User: A tryptophan on a helix, next to an arginine, marks this site on an acylphosphatase from Actinomycetes. How does the antibody Fv below meet it?

Target: MSTQVRALIWVEGTVQGVGYRWWVTQHAERLGLVGHARNLSDGRVEIEAQGGSEAVQELIDMVTERRPRARRPGYTTGFLVEHHPPRPRAAGFHPW

Starting design: VH: QVQLVQSGAEVKKPGSSVKVSCKASGGSIGEVAISWVRQAPGQGLEWMGSIIHLADYENYAQKFQGRVTITADESTSTAYMELSSLRSEDTAVYYCARNKNGAFPHWGQGTLVTVSS VL: DIQMTQSPSSVSASVGDRVTITCRASQGVYSDLNWYQQKPGKAPKLLIYAASTLQSGVPSRFSGSGSGTDFTLTISSLQPEDFATYYCQQDFFPNTFGQGTKVEIK

Folding the sequences together gives this model.
Amino acid sequence: MSTQVRALIWVEGTVQGVGYRWWVTQHAERLGLVGHARNLSDGRVEIEAQGGSEAVQELIDMVTERRPRARRPGYTTGFLVEHHPPRPRAAGFHPW
Amino acid sequence: QVQLVQSGAEVKKPGSSVKVSCKASGGSIGEVAISWVRQAPGQGLEWMGSIIHLADYENYAQKFQGRVTITADESTSTAYMELSSLRSEDTAVYYCARNKNGAFPHWGQGTLVTVSS
Amino acid sequence: DIQMTQSPSSVSASVGDRVTITCRASQGVYSDLNWYQQKPGKAPKLLIYAASTLQSGVPSRFSGSGSGTDFTLTISSLQPEDFATYYCQQDFFPNTFGQGTKVEIK
Repeated sequence: MSTQVRALIWVEGTVQGVGYRWWVTQHAERLGLVGHARNLSDGRVEIEAQGGSEAVQELIDMVTERRPRARRPGYTTGFLVEHHPPRPRAAGFHPW
Repeated sequence: QVQLVQSGAEVKKPGSSVKVSCKASGGSIGEVAISWVRQAPGQGLEWMGSIIHLADYENYAQKFQGRVTITADESTSTAYMELSSLRSEDTAVYYCARNKNGAFPHWGQGTLVTVSS
Repeated sequence: DIQMTQSPSSVSASVGDRVTITCRASQGVYSDLNWYQQKPGKAPKLLIYAASTLQSGVPSRFSGSGSGTDFTLTISSLQPEDFATYYCQQDFFPNTFGQGTKVEIK
């Protein structure tokens, strides 16, 4: 069994209504991650990603790249990343 | 308050191109998403695409992919929509709108483009 | 693309009537659904965003509800200035509008 890790990421900028949550969801699913990408009322997007340590780190790297190699929707101006213990019984990745 | 002012009405022949401008008053447009939406006479609203200029990000509706180009000029705070290979069914009012958190609270006044032979 | 289907296509109503318009998405769009009012010759005006949040300056007789695939705009007591066409728009990805619902005087 791979070591499970969990990260919470908050993204600032022009990130709501531009396909950003869709983009995060596609990559999280490709990486086998569970969690969510959610619009916050203050304009930020909240991302929770749980899975293998390498997969979680890859998503963090993609989200926090200043000049992303993949075509990333939106315009990001800031990030905050927190690491948390894994949640039991987590399933799926949800863009809500 | 941001206002969006569009260029004037145009009459075009089939097969030609049209380029509509959308100037934002009071500020930079590079960080925001500007969308283009059209409305044929008596018809509903149809999203064509959007741009976030400072992100080098453009997204187009599948229907218009290959015919529409959306650009911006930060120095003049102006976005542009160019539609090529015009047909009579492209006759419509073309709107620009500013995206704010997914919704469009600010719209230009609209630009009538008439395509007739 | 996510298809948005509005019902009804039109409604005839009198001042004071309660009017309900529905919007159904072909896939779940969560709460990423906005409502607009448009009068002839004018640009659309935002009424409701995030399914149920009233835009500033919009009268409280307008309300929105729903999530996922099924959404409703309600006008609790129709006023003369409310005769217009109403559109829903999803902003999950890509942006898609419903075909519109015309509210006409009876």

Reply: With each chain numbered sequentially, that tryptophan is the target's Trp22, and VL Phe92 and Phe93 lie against it. VL Asp32 pairs with the neighboring target Arg21. The second VH binding loop, CDR-H2, covers target Val18 and the stretch from Arg71 to Tyr75. Structures and outcomes here are computed rather than measured, with binding judged from each predicted interface.

User: What does VL D32K + N95T do?

Reply: This variant is expected to be a much weaker binder than the starting design. VL Asp32 forms a salt bridge with target Arg21, while VL Asn95 only grazes target Gly17. The variant has no reliable predicted placement. A lysine facing an arginine plausibly turns attraction into repulsion, though neither mutation is tested alone.

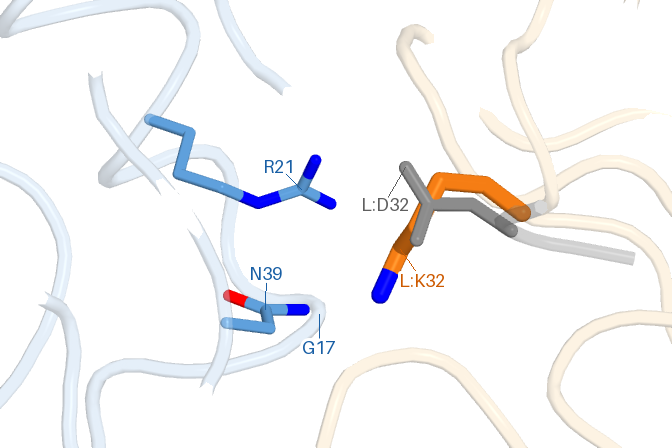
VL D32K is overlaid on the earlier pose near target Gly17, Arg21 and Asn39, with the old side chain gray, the new one orange and the target blue. Throughout, dashed lines are the polar contacts of just the one model drawn; the text follows the consensus of the predictions, so the two can differ.

User: And VH A55L?

Reply: A weaker binder is expected. VH Ala55 rests against target Tyr75, and with leucine the complex cannot be modelled confidently. Leucine's shape may fit poorly here, but there are no new contacts to confirm that.

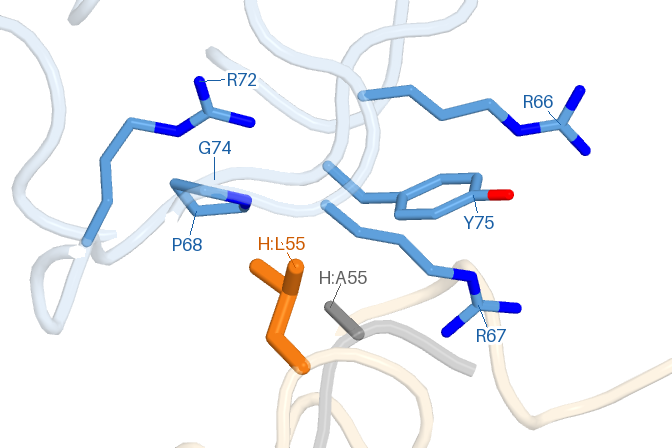
VH A55L is shown with target Pro68, Gly74 and Tyr75.

User: What about VH Y57F + E58K?

Reply: It is expected to be a weaker binder than the start. VH Tyr57 lies along target Arg71, Arg72 and Pro73, whereas phenylalanine keeps only Pro73. The backbone hydrogen bond from VH Glu58 to target Arg71 also goes, although VH Ile52 gains target Thr14. Either the missing hydroxyl or a positive charge near the arginines could be responsible.

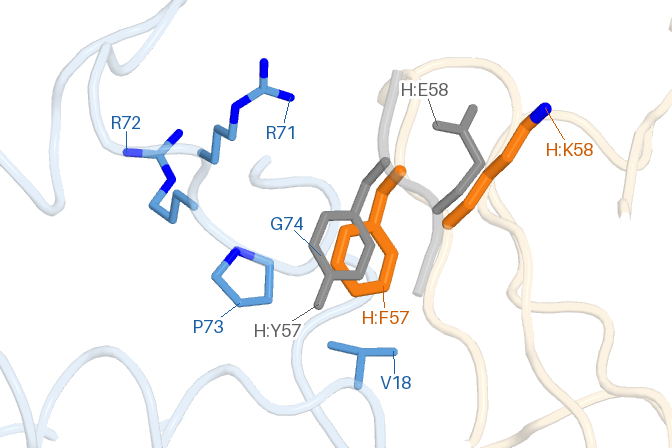
VH Y57F + E58K appears beside target Arg71, Arg72 and Pro73.

User: How does VL Y30F + F92L fare?

Reply: The expectation is a much weaker binder. Originally VL Tyr30 touches target Pro95 and Trp96, and VL Phe92 meets target Arg21, Trp22 and Pro95. The variant's position is uncertain. Leucine may be a poor substitute for a flat ring there, though the lost hydroxyl could also matter.

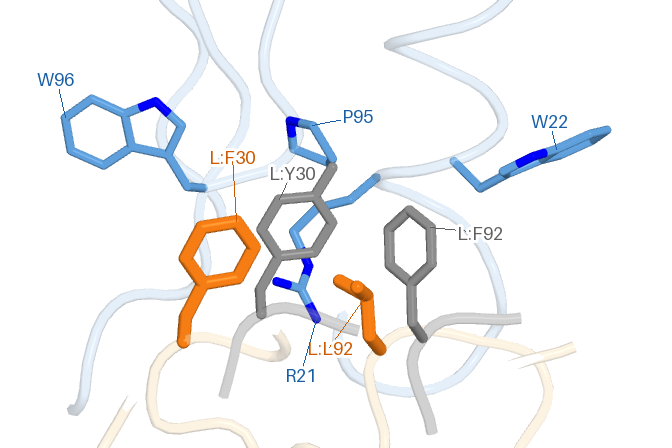
VL Y30F + F92L is drawn with target Arg21, Trp22, Pro95 and Trp96.

User: What happens with VH G102S + VL F93R?

Reply: This is expected to be a stronger binder, and it becomes the best design so far. VL Arg93 keeps phenylalanine's contact with target Trp22 but not with Gly19. VH Ser102, like the glycine, only brushes target Gln16 and Gly17, now with Asn39 too, while VH Asn101 loses Gln16. A positive side chain can interact favorably with a tryptophan ring, which may explain the gain, but the serine could contribute.

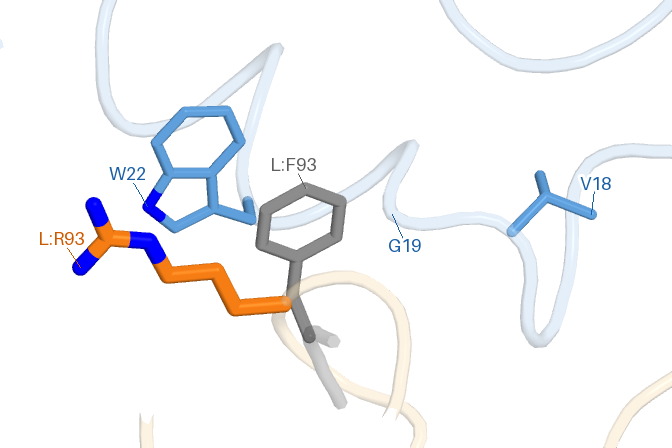
VL F93R is shown near target Val18, Gly19 and Trp22.

User: On that design, what does VH A55P do?

Reply: It is expected to give a much weaker binder. Proline loses alanine's contact with target Tyr75 and finds no steady replacement. VL Phe92 also loses target Arg21, although VH Ser102 settles against target Gln16. Proline restricts the backbone and may distort CDR-H2.

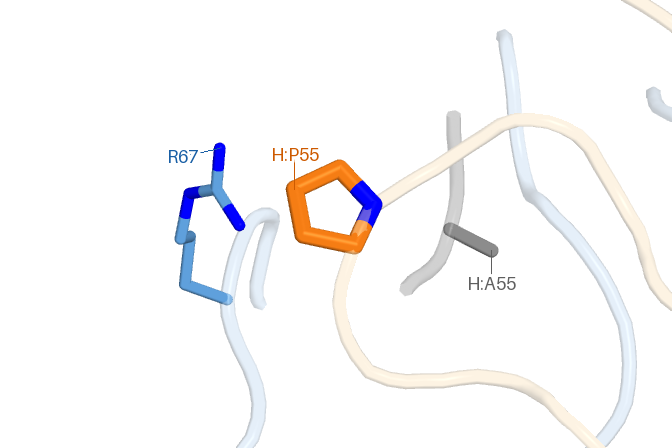
VH A55P is shown near target Arg67, with the old binder overlaid on the new pose.

User: And VH I52R?

Reply: Here too a much weaker binder is expected. VH Ile52 sits against target Val18 and Gly74, and arginine leaves no dependable model of the complex. A long, charged side chain probably suits this nonpolar patch poorly.

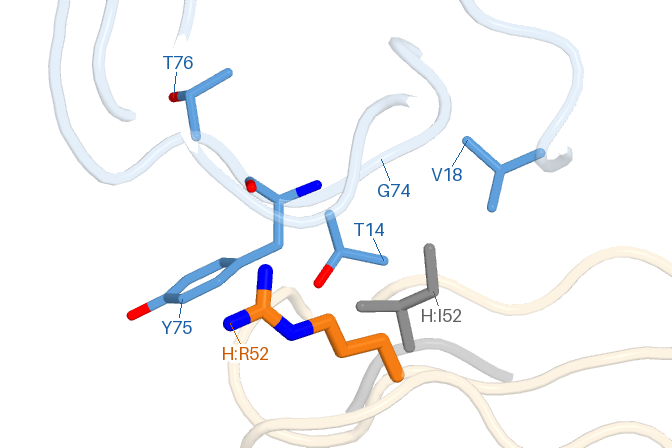
VH I52R is overlaid on the earlier pose beside target Thr14, Val18, Gly74 and Tyr75.

User: What about VH A55I?

Reply: This variant is expected to be a stronger binder, and the mutation is kept. Where alanine reaches only target Tyr75, isoleucine also reaches Pro68 and Gly74, although VH Ile52 loses target Val18. Since leucine is unfavorable at this position in the starting design, nonpolar bulk alone seems insufficient. Isoleucine branches closer to the backbone, and that shape may be what fits.

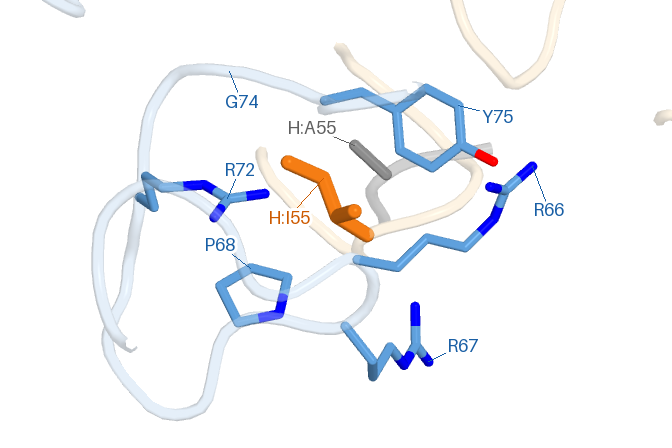
VH A55I appears with target Pro68, Gly74 and Tyr75.

User: How does VH L54I + VL R93K compare?

Reply: A stronger binder is expected, so both mutations carry forward. Like leucine, VH Ile54 touches target Tyr75 and makes a backbone hydrogen bond to target Arg67. VL Lys93 keeps a positive side chain against target Trp22. These unchanged contacts do not explain the gain.

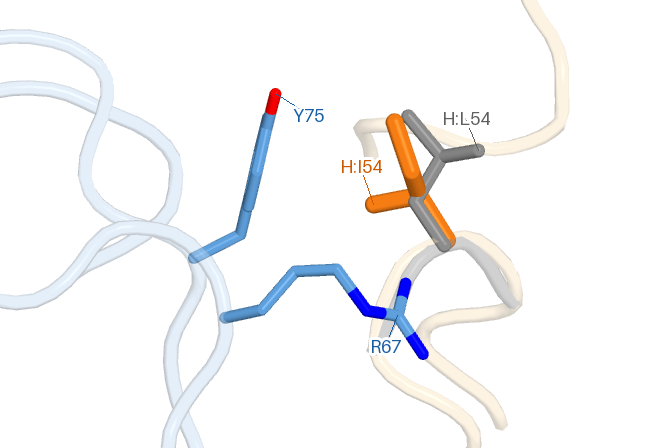
VH L54I is drawn beside target Arg67 and Tyr75.

User: What does VH I55A + VL F92Y do?

Reply: It is expected to be a much weaker binder than the best design so far. VH Ala55 holds target Tyr75 but gives up Pro68 and Gly74. VL Tyr92 retains phenylalanine's contacts with target Arg21, Trp22 and Pro95, and VH Ser102 gains target Gln16. Undoing the isoleucine's packing is a likely cost, though the added hydroxyl may hurt too.

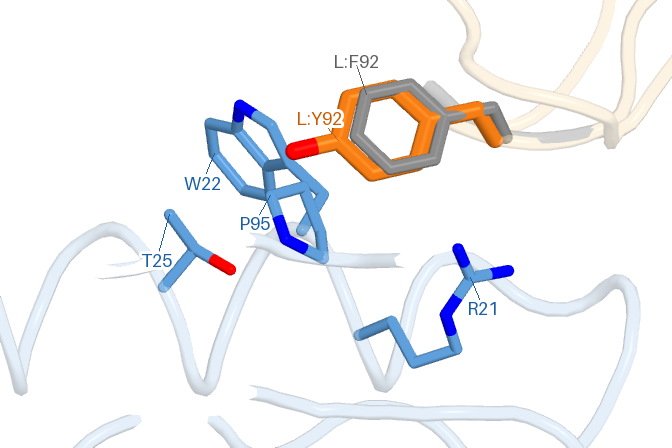
VL F92Y is shown with target Arg21, Trp22, Thr25 and Pro95.

User: And VL D91H + K93D?

Reply: That pair is expected to make a much weaker binder. Beforehand, VL Asp91 lies against target Gly17 and VL Lys93 against target Trp22; afterward, the antibody cannot be placed with confidence. Histidine may crowd the glycine, and a short, negative aspartate may be a poor partner for the tryptophan ring. The two effects cannot be separated.

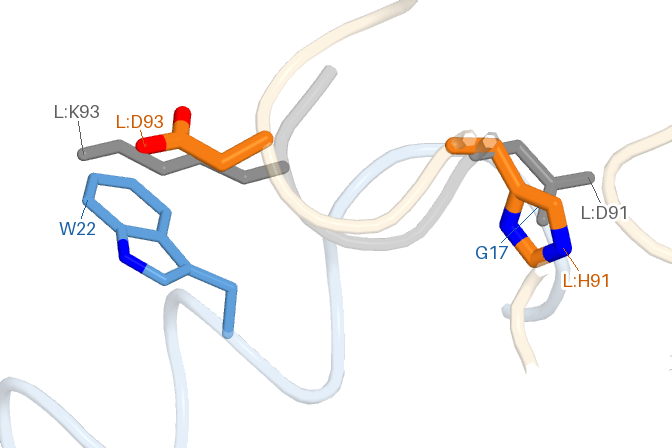
VL D91H + K93D is overlaid on the earlier pose near target Gly17 and Trp22.

User: What happens with VH A103G + VL P94D?

Reply: The variant is expected to be a stronger binder and becomes the best design so far. Neither position touches the target consistently, before or after. Elsewhere VH Ile52 regains target Val18 and VH Lys100 meets target Thr14, while VL Phe92 loses target Arg21. Adding glycine and removing proline both free the backbone, so the benefit may come indirectly from the loops resettling.

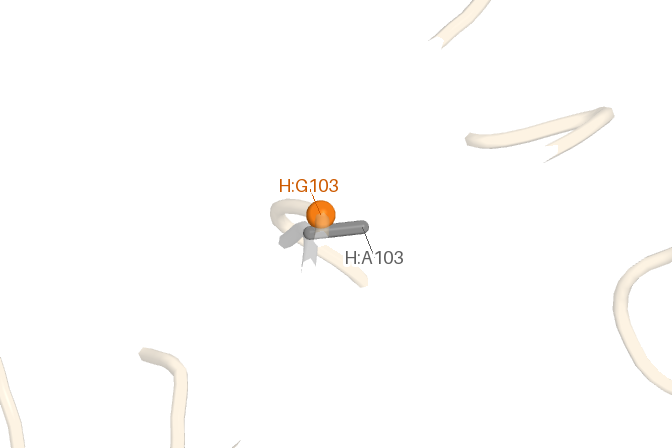
VH A103G is shown with no target residue near enough to draw.

User: How about VL Y30S + F92V?

Reply: This one is expected to be a weaker binder. VL Tyr30 rests on target Pro95, whereas serine only skims Arg21, Pro95 and Trp96. VL Val92 keeps target Trp22 but loses phenylalanine's contact with Pro95. The smaller side chains seem to leave that proline poorly covered.

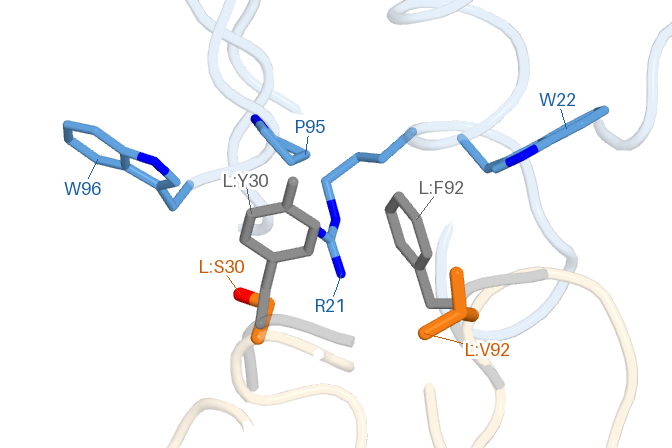
VL Y30S + F92V appears beside target Arg21, Trp22, Pro95 and Trp96.

User: And VH A33L + I52V?

Reply: The expected result is a weaker binder. VH Leu33 presses against target Val18, which alanine hardly reaches. But VH Val52 loses isoleucine's contacts with target Val18 and Gly74 and only grazes Tyr75, and VH Lys100 loses target Thr14. Added bulk at one position apparently fails to make up for its removal at the other.

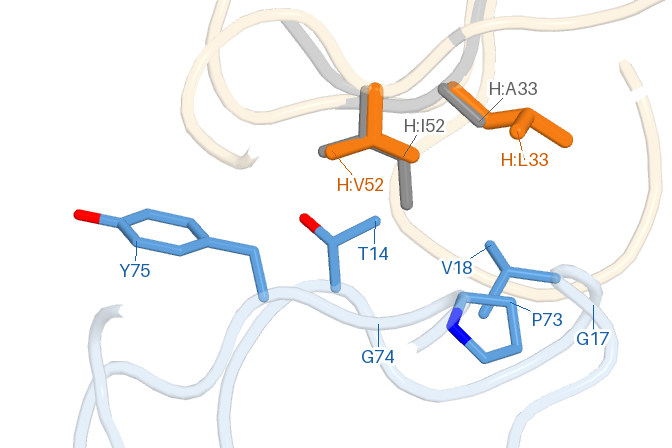
VH A33L + I52V is drawn with target Thr14, Val18, Gly74 and Tyr75.

User: What does VH Y57R + K100Y do?

Reply: It is expected to be a much weaker binder. VH Arg57 still touches target Arg71 and forms a hydrogen bond to the backbone of Arg72, but it loses Pro73 and brings its positive charge close to that of Arg71. VH Tyr100 trades lysine's contact with target Thr14 for a faint one with Gln16. VH Ile52 also loses target Val18, and VH Ile55 loses target Pro68 and Gly74. Repulsion may displace CDR-H2, although either mutation could contribute.

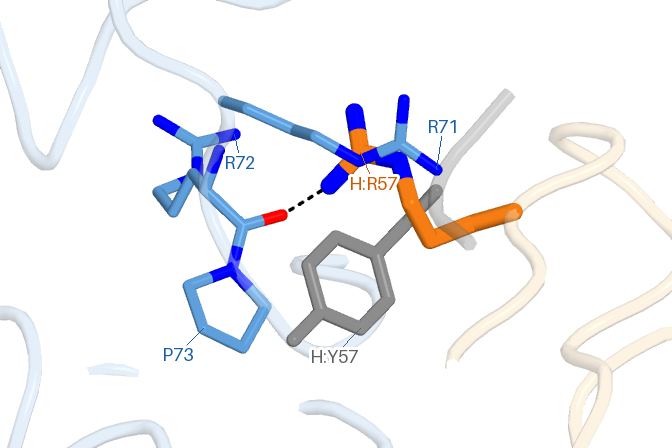
VH Y57R is shown beside target Arg71, Arg72 and Pro73.

User: Which design comes out best overall?

Reply: The one carrying VH L54I + A55I + G102S + A103G and VL F93K + P94D. It has a confidently predicted interface and is expected to be a much stronger binder than the start.

Final design: VH: QVQLVQSGAEVKKPGSSVKVSCKASGGSIGEVAISWVRQAPGQGLEWMGSIIHIIDYENYAQKFQGRVTITADESTSTAYMELSSLRSEDTAVYYCARNKNSGFPHWGQGTLVTVSS VL: DIQMTQSPSSVSASVGDRVTITCRASQGVYSDLNWYQQKPGKAPKLLIYAASTLQSGVPSRFSGSGSGTDFTLTISSLQPEDFATYYCQQDFKDNTFGQGTKVEIK

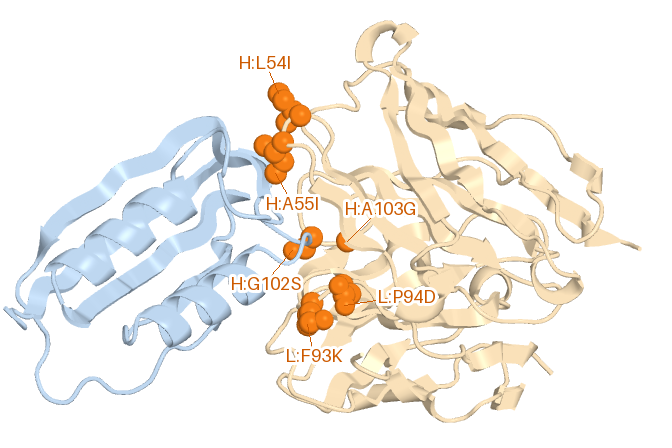
The whole final complex shows the target in pale blue, the binder in pale orange and the side chains that differ from the start as orange spheres.

User: So what does this target want from a binder?

Reply: The predictions favor branched nonpolar side chains over target Val18, Pro68, Gly74 and Tyr75, supplied by isoleucines at VH 52, 54 and 55. Among the gains, only that of VH Ile55 is isolated. Along target Arg71 to Pro73 they favor keeping VH Tyr57 and Glu58, with VH Asn59 adding a hydrogen bond to Arg71. VH Glu31 and Lys100 hold target Thr14.

In VL, they favor aromatic Tyr30 and Phe92 against target Pro95, with Phe92 and a long, positive residue at 93 against target Trp22. VL Asp32 faces target Arg21, and VL Asp91 sits by target Gly17. Backbone freedom just outside the contacts may also help. These preferences rest on paired mutations, so they are less certain.

The predictions argue against arginine at VH 52 and leucine or proline at VH 55. More tentatively, they disfavor positive charges facing target Arg21 or Arg71, a negative charge against target Trp22, and smaller replacements for the VL rings around target Pro95.